Scientist: How does a minibinder cover an exposed hydrophobic patch while accommodating the polar and charged groups along its rim? That is the problem at this site on bacterial large ribosomal subunit protein uL23.

The target sequence is MRNVSEILVRPMVTEKSHVQLDQHGAYTFVVANDANKIEIAYAIEKQFNVKVTAVRTLRYAGKMKRMGKWAGRKASWKKAVVTLAEGDSIEIFEGV

The starting binder is PSEKEVLLAAIKESLRQLKGYIKRFKKSNPEMARYARRVYNGVKFVYNLLKEMKKSDPPGVRHIILMYAHLAVLYFLKARYRAEKALAAQ

Predicted structure:
């Protein structure tokens, strides 16, 4: 399995993502375009020491100017919505 | 501005607002004040890590710090959402 940094790009921080976290306990990440659900679950479990119960992935076309690329129909970035086992959460640090 | 600079600004504002919630809830809703304090402490720690991050740090270390910086903002937004709901219920 490749390194976590090669799978997880960053958490998404939007109005929708914090509501999904609060209401559904679901975390949203930007992930590598070629990452599959198994790799994503592994990366989250390894990095954050939590149990993942579900991963959903979606692709989005990037904006024209974002990375200096445009490929028409090609996905520019992939989003993963990750659900954790009941009682688990991603801790910033112990006690948070 | 760089990703570091954008996140530092967002986190600094997050800390300011969290301090406000701690003060506003200290007497009226001690549980919410304790929650806001826990979030503040975590976000503050991440703020210090991000401030000290250098371009010469290993790429893996930089990636981890930036990931936690994004999470800090996310946890602030969640805390703000809960705090504002509590204020509306007062």
């Amino acid at each position: 399995m490749r390194n976590v940094s090669e799978i997880l790009v960053r958490p998404m921080v939007t109005e929708k993502s914090h509501v999904q976290l609060d209401q559904h306990g679901a975390y949203t990440f930007v992930v590598a375009n070629d990452a599959n659900k198994i790799e994503i679950a592994y990366a989250i479990e390894k990095q954050f020491n939590v149990k993942v119960t579900a991963v959903r992935t979606l692709r989005y076309a990037g904006k024209m100017k974002r990375m200096g690329k445009w490929a028409g129909r090609k996905a520019s970035w992939k989003k993963a919505v990750v659900t954790l086992a009941e009682g688990d959460s991603i801790e910033i640090f112990e006690g948070v | 501005p760089s990703e570091k600079e954008v996140l530092l600004a967002a986190i600094k504002e997050s800390l300011r607002q969290l301090k406000g919630y701690i003060k506003r809830f200290k007497k009226s809703n001690p549980e919410m004040a304790r929650y806001a304090r826990r979030v503040y402490n975590g976000v503050k720690f991440v703020y210090n890590l991000l401030k000290e991050m250098k371009k010469s740090d290993p790429p893996g270390v930089r990636h981890i710090i930036l990931m936690y910086a994004h999470l800090a903002v996310l946890y602030f937004l969640k805390a703000r959402y809960r705090a504002e709901k509590a204020l509306a219920a007062q």

Colleague: Mostly with its third helix. Binder Met67, Tyr68 and Leu71 share a patch formed by target Leu8, Pro11, Phe48 and Ile92. Binder Leu74 rests against target Ser17, His18 and Leu21. At either end, binder His63 hydrogen-bonds to the target backbone and binder Arg82 pairs with target Asp22. All structures and binding outcomes here are in silico predictions, not measurements.

Scientist: What does Y75H/K78R do to the binder?

Colleague: It ranks higher and becomes the parent sequence. His75 keeps tyrosine's hydrogen bonds to target Tyr27 and the Ile90 backbone, while its packing moves from target Leu21 to Tyr27. Arg78, like lysine, lies against target Leu21 and Asp22. Binder Leu71 and Leu74 also reach target Tyr27, suggesting a snugger fit, though either mutation could be responsible.

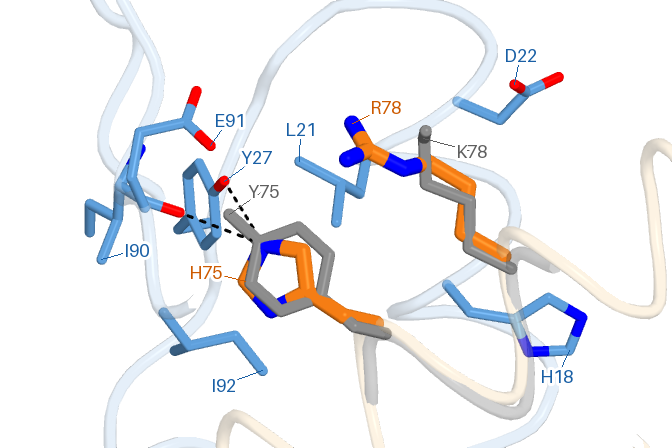
Y75H/K78R is shown with old side chains in gray, new ones in orange and target residues, including Leu21, Asp22 and Tyr27, in blue. In every panel, a dashed line is a polar contact in that particular model; only those that persist from model to model count as bonds in the text.

Scientist: And M67V/K85V, both on helix 3?

Colleague: That is computed to be unfavorable. Met67 spans target Leu8, Pro11 and Phe48, whereas the shorter valine reaches only Pro11. Lys85 merely grazes target Asp22, so lost methionine packing seems the likelier cause.

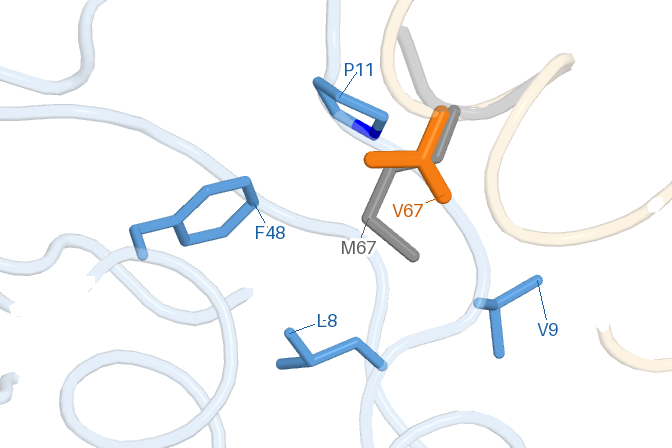
M67V is shown with target Leu8, Pro11 and Phe48.

Scientist: How does H63N/L74A fare?

Colleague: It ranks far lower, and the binder cannot be placed reliably. In the parent sequence, His63 hydrogen-bonds to the backbone of target Leu8, and Leu74 nestles among target Ser17, His18, Leu21 and Tyr27. Alanine probably leaves a gap, although asparagine may also hurt.

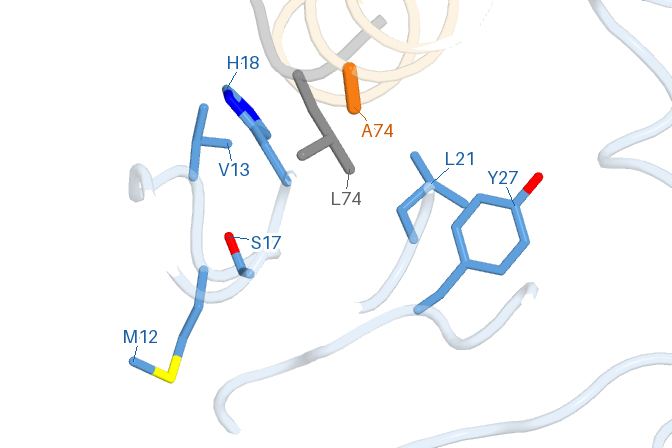
L74A appears beside target Ser17, His18, Leu21 and Tyr27.

Scientist: What about L49E/Y81W?

Colleague: This mutant ranks lower. Binder position 49, on helix 2, makes no lasting target contact either way. Tyr81 touches target His18, Val19 and Asp22, but tryptophan loses Val19, so the bigger ring may fit this rim less well.

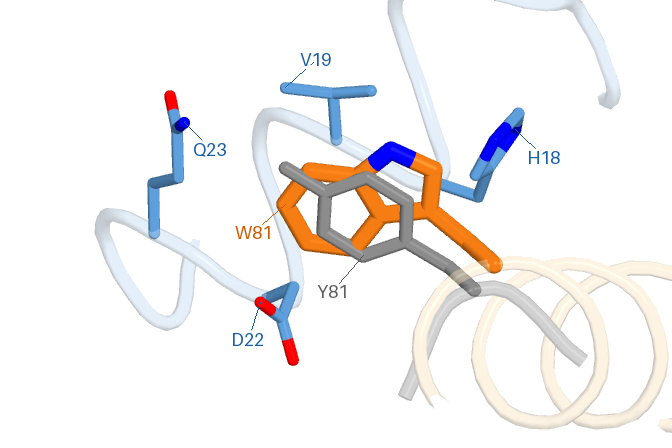
Y81W is drawn with target His18, Val19, Asp22 and Gln23.

Scientist: What happens with I64V/L71E/L74F?

Colleague: It is computed to be strongly unfavorable, with no dependable bound arrangement. Ile64 only brushes target Gln47, but Leu71 sits against target Pro11, Tyr27 and Phe48. Burying a carboxylate there would be costly, which is a plausible explanation, though the accompanying mutations may contribute.

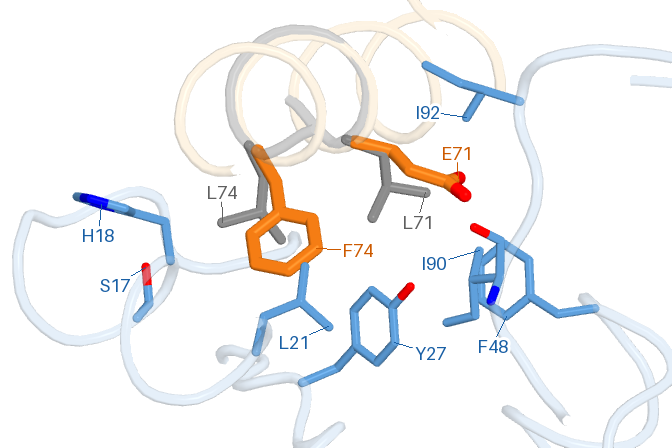
L71E/L74F is overlaid on the earlier design's pose, near target Leu21, Tyr27 and Phe48.

Scientist: Where does F45K/H75A/R80K land?

Colleague: About level, so the parent sequence stays. Lys45, on helix 2, gains a hydrogen bond to the backbone of target Phe93. Ala75 gives up histidine's hydrogen bonds, and Lys80 loses a faint contact with target Glu15. Meanwhile, binder Arg78 forms a salt bridge with target Asp22. Gains and losses may cancel.

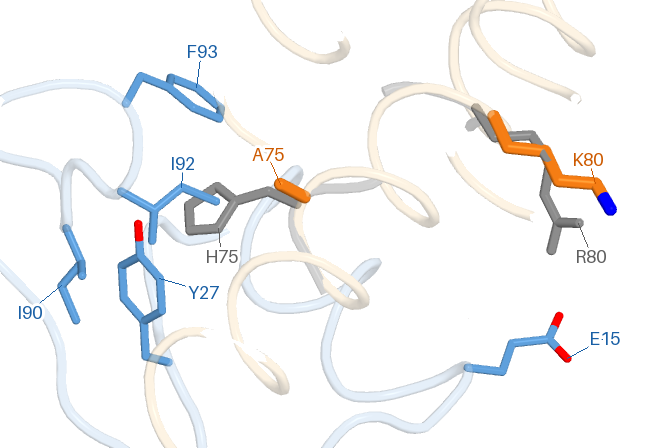
H75A/R80K is shown with target Glu15, Tyr27, Ile90 and Ile92.

Scientist: And the neighboring pair L77M/R78W?

Colleague: It ranks lower, and its position on the target is uncertain. Leu77 ordinarily meets target His18, and Arg78 meets target Leu21 and Asp22. Tryptophan adds bulk and removes a positive charge beside an acid, but its effect cannot be separated from methionine's.

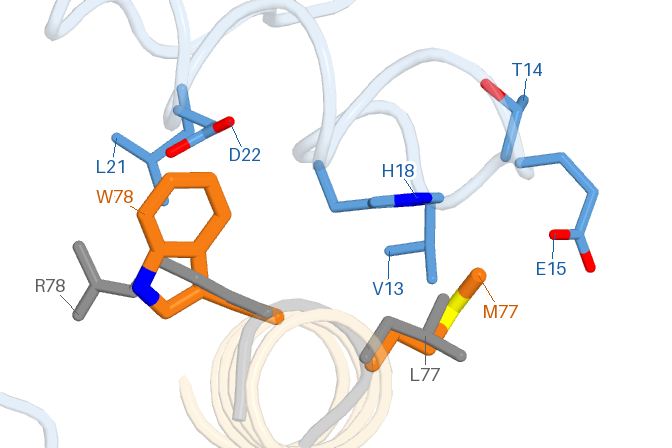
L77M/R78W appears with target His18, Leu21 and Asp22.

Scientist: How about L74V/R78K?

Colleague: The pair is computed to be unfavorable, again without a trustworthy placement. Valine is shorter than leucine and less suited to helices, so it may fill the space by target His18 and Leu21 poorly. Lys78 docks in the starting binder, which casts suspicion on valine without clearing lysine.

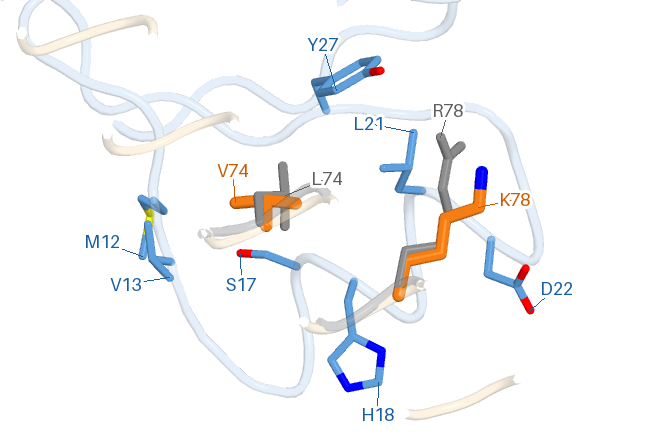
L74V/R78K is drawn beside target His18, Leu21, Asp22 and Tyr27.

Scientist: What comes of G42P/L74F?

Colleague: It ranks lower. Pro42 meets target Ile92 and Val96, where glycine hardly touches the target, and Phe74 keeps leucine's partners while adding target Val13. However, target Tyr27 loses its packing with binder Leu71 and its hydrogen bond with binder His75. The larger ring may displace its neighbors, or proline may strain helix 2.

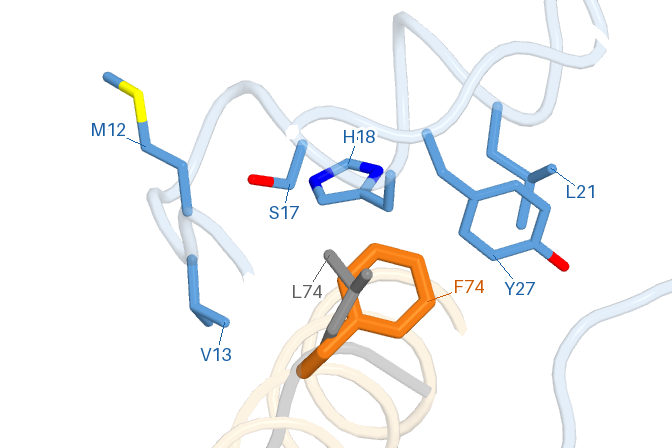
L74F is shown among target Val13, His18, Leu21 and Tyr27.

Scientist: And F45V/H75A?

Colleague: It is computed to be favorable and becomes the parent sequence. Ala75 sheds histidine's hydrogen bonds but still touches target Ile92, while neither residue at binder position 45 makes steady contact. Binder Arg78 and Arg80 gain salt bridges to target Asp22 and Glu15, respectively, which may compensate. H75A also occurs in the mutant that ranks level, so those hydrogen bonds look dispensable, but alanine alone cannot take the credit.

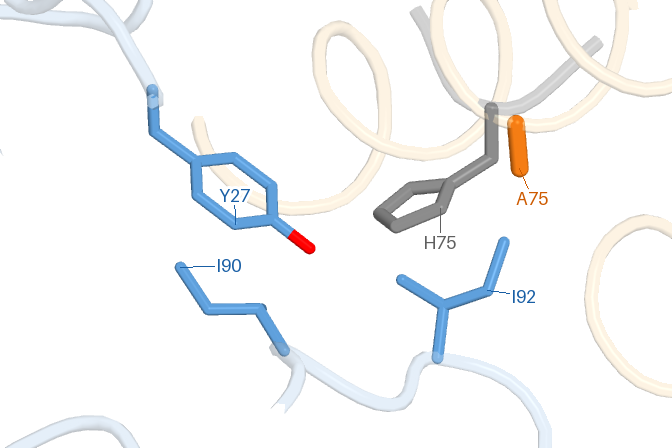
H75A appears with target Tyr27, Ile90 and Ile92.

Scientist: What does I64E/R78K do?

Colleague: It ranks lower. Glu64, like isoleucine, only skims target Gln47. Lys78 loses arginine's packing against target Leu21 and its salt bridge to Asp22, and binder Ala75 leaves target Ile92. Arginine's longer reach may matter in this setting, though the new acid could contribute.

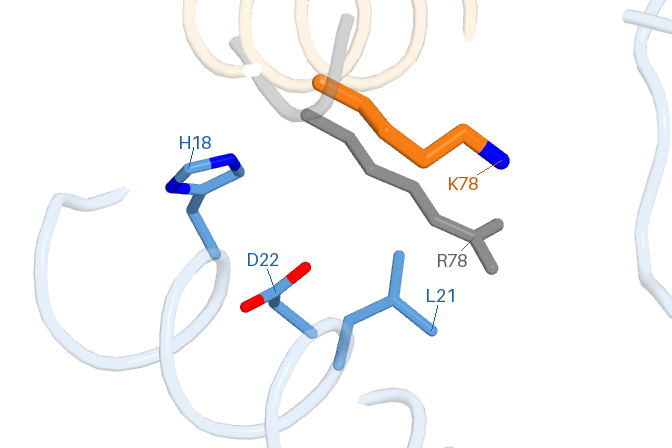
R78K is drawn with target His18, Leu21 and Asp22.

Scientist: How does L71M/R82Y compare?

Colleague: It ranks far lower, with no convincing docked structure. It replaces both the leucine seated against target Pro11, Phe48 and Ile90 and the arginine paired with target Asp22. A more flexible side chain in the patch, a lost charge at the rim, or both could explain that.

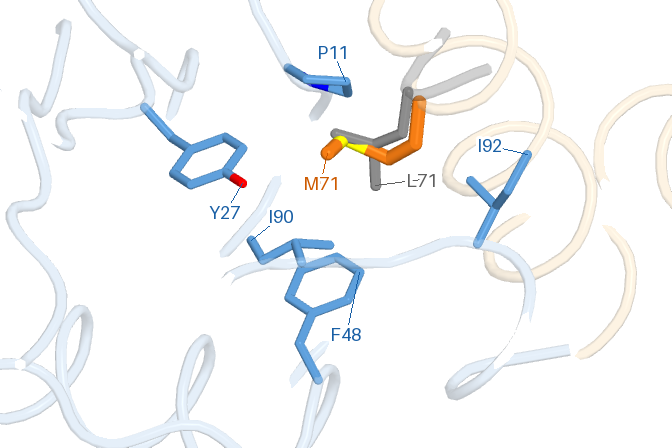
L71M is shown among target Pro11, Tyr27, Phe48 and Ile90.

Scientist: What about R38A/R78Y?

Colleague: The ranking is essentially unchanged, and neither mutation is kept. Ala38, on helix 2, just grazes target Phe93. Tyr78 keeps contact with target Leu21, adds His18 and hydrogen-bonds to Asp22. Binder Tyr81 also hydrogen-bonds to that aspartate, perhaps helping offset the salt bridges lost from binder positions 78 and 82.

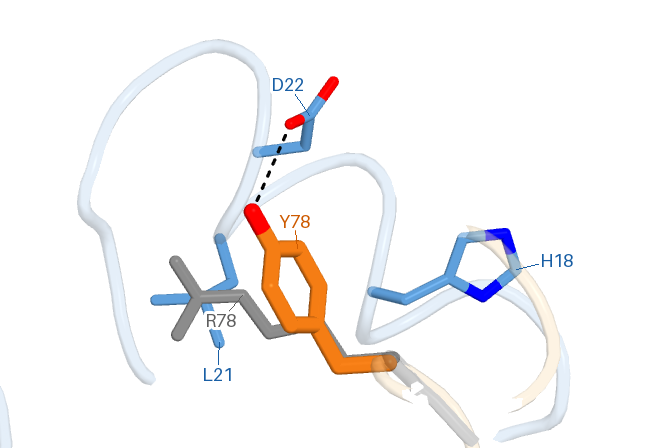
R78Y appears beside target His18, Leu21 and Asp22.

Scientist: And V6Q/L49E/H70I?

Colleague: This mutant ranks far higher and becomes the parent sequence. Binder positions 6 and 49 have no steady target contact before or after. Ile70 lies on target Pro11 as histidine does, and a nonpolar side chain may suit that ring better. Binder Leu71 regains target Tyr27, and binder Tyr81 gains target Val19 and Asp22, but contacts with target Val13 and Glu15 disappear. These exchanges do not clearly explain so large a gain or single out one mutation.

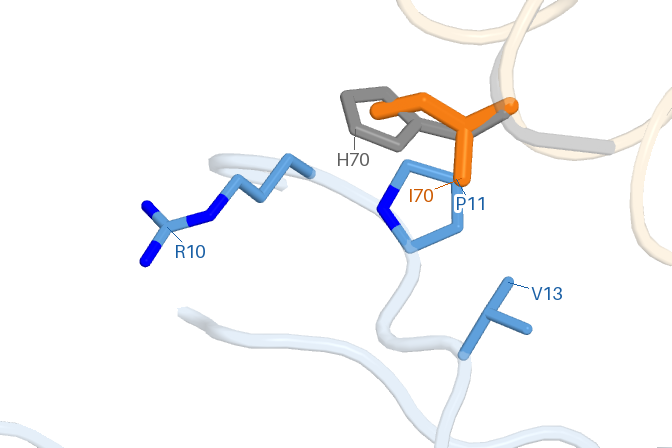
H70I is drawn with target Arg10, Pro11 and Val13.

Scientist: What happens with M67F/L74A/R82Y?

Colleague: It is computed to be strongly unfavorable, and the binder shifts. Phe67 touches more of the target, adding Val9, Arg10 and Phe29. Yet Ala74 abandons leucine's partners for target Val13, and Tyr82 replaces the salt bridge to target Asp22 with a hydrogen bond. Those losses may outweigh the extra packing, or phenylalanine may itself push the helix aside.

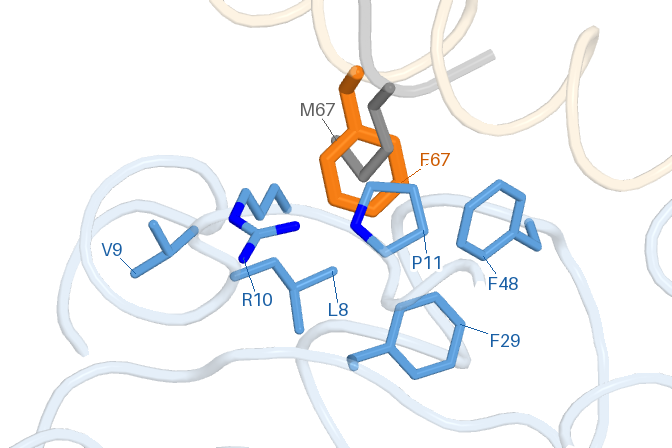
M67F is shown with target Leu8, Pro11, Phe29 and Phe48.

Scientist: How does I11A/G20K fare?

Colleague: It ranks far lower and has no reliable placement. Neither of these helix 1 positions steadily touches the target in the parent sequence, so contacts offer no explanation. The binder's own fold may be disturbed.

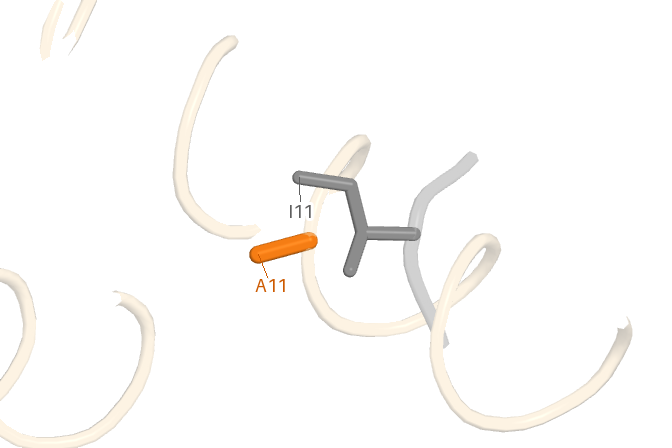
I11A is overlaid on the earlier design's pose, with no target residue near enough to draw.

Scientist: And Y68F/I70V?

Colleague: That ranks lower. Phe68 still meets target Phe48 and Ile92, and Val70 still meets target Pro11. The unchanged partners leave the result unexplained, though removing a hydroxyl and a methyl group could loosen the fit.

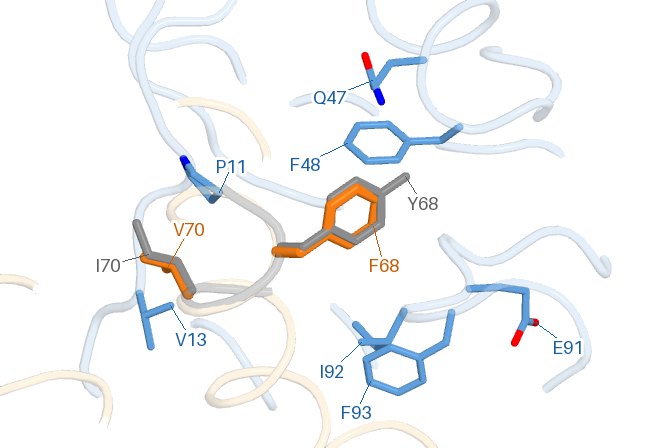
Y68F/I70V appears with target Pro11, Phe48 and Ile92.

Scientist: Which design is best overall?

Colleague: The one carrying V6Q/F45V/L49E/H70I/Y75A/K78R relative to the start. It ranks far higher than the starting binder, and its interface is predicted with confidence.

Its sequence is PSEKEQLLAAIKESLRQLKGYIKRFKKSNPEMARYARRVYNGVKVVYNELKEMKKSDPPGVRHIILMYAILAVLAFLRARYRAEKALAAQ

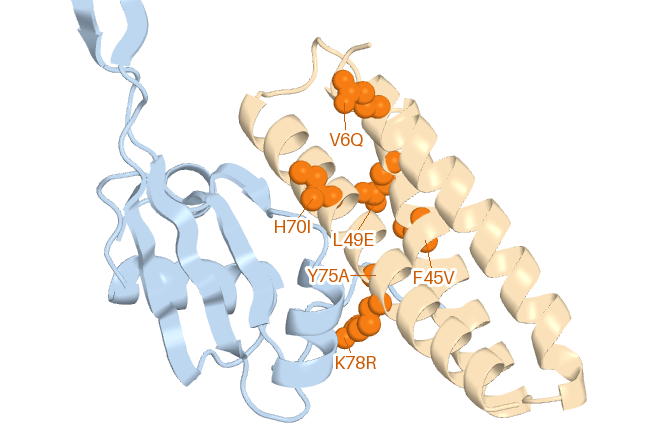
The whole final complex shows the target in pale blue and the binder in pale orange, with side chains that differ from the start as orange spheres.

Scientist: So what does this target want from a binder?

Colleague: The predictions favor a helix with an aliphatic center: binder Met67, Ile70 and Leu71 around target Pro11, and binder Leu74 against target His18, Leu21 and Tyr27. Tyrosines flank it, with binder Tyr68 on target Phe48 and Ile92, and binder Tyr81 along target His18 and Val19, hydrogen-bonding to Gln23. At one end, binder His63 hydrogen-bonds to the target backbone. At the other, binder Arg78 and Arg82 sit by target Asp22, with Arg82 making the salt bridge. Binder position 75 can be small, and tyrosine appears tolerated at 78.

Because the mutations come in groups, the cautions are inferences. The predictions disfavor shortening binder Met67, making Leu74 smaller or bulkier, putting an acid in place of Leu71, or trading Arg82 for tyrosine. They also suggest protecting the helices that support the binding face, since a mutant can rank far lower without changing any residue that steadily touches the target.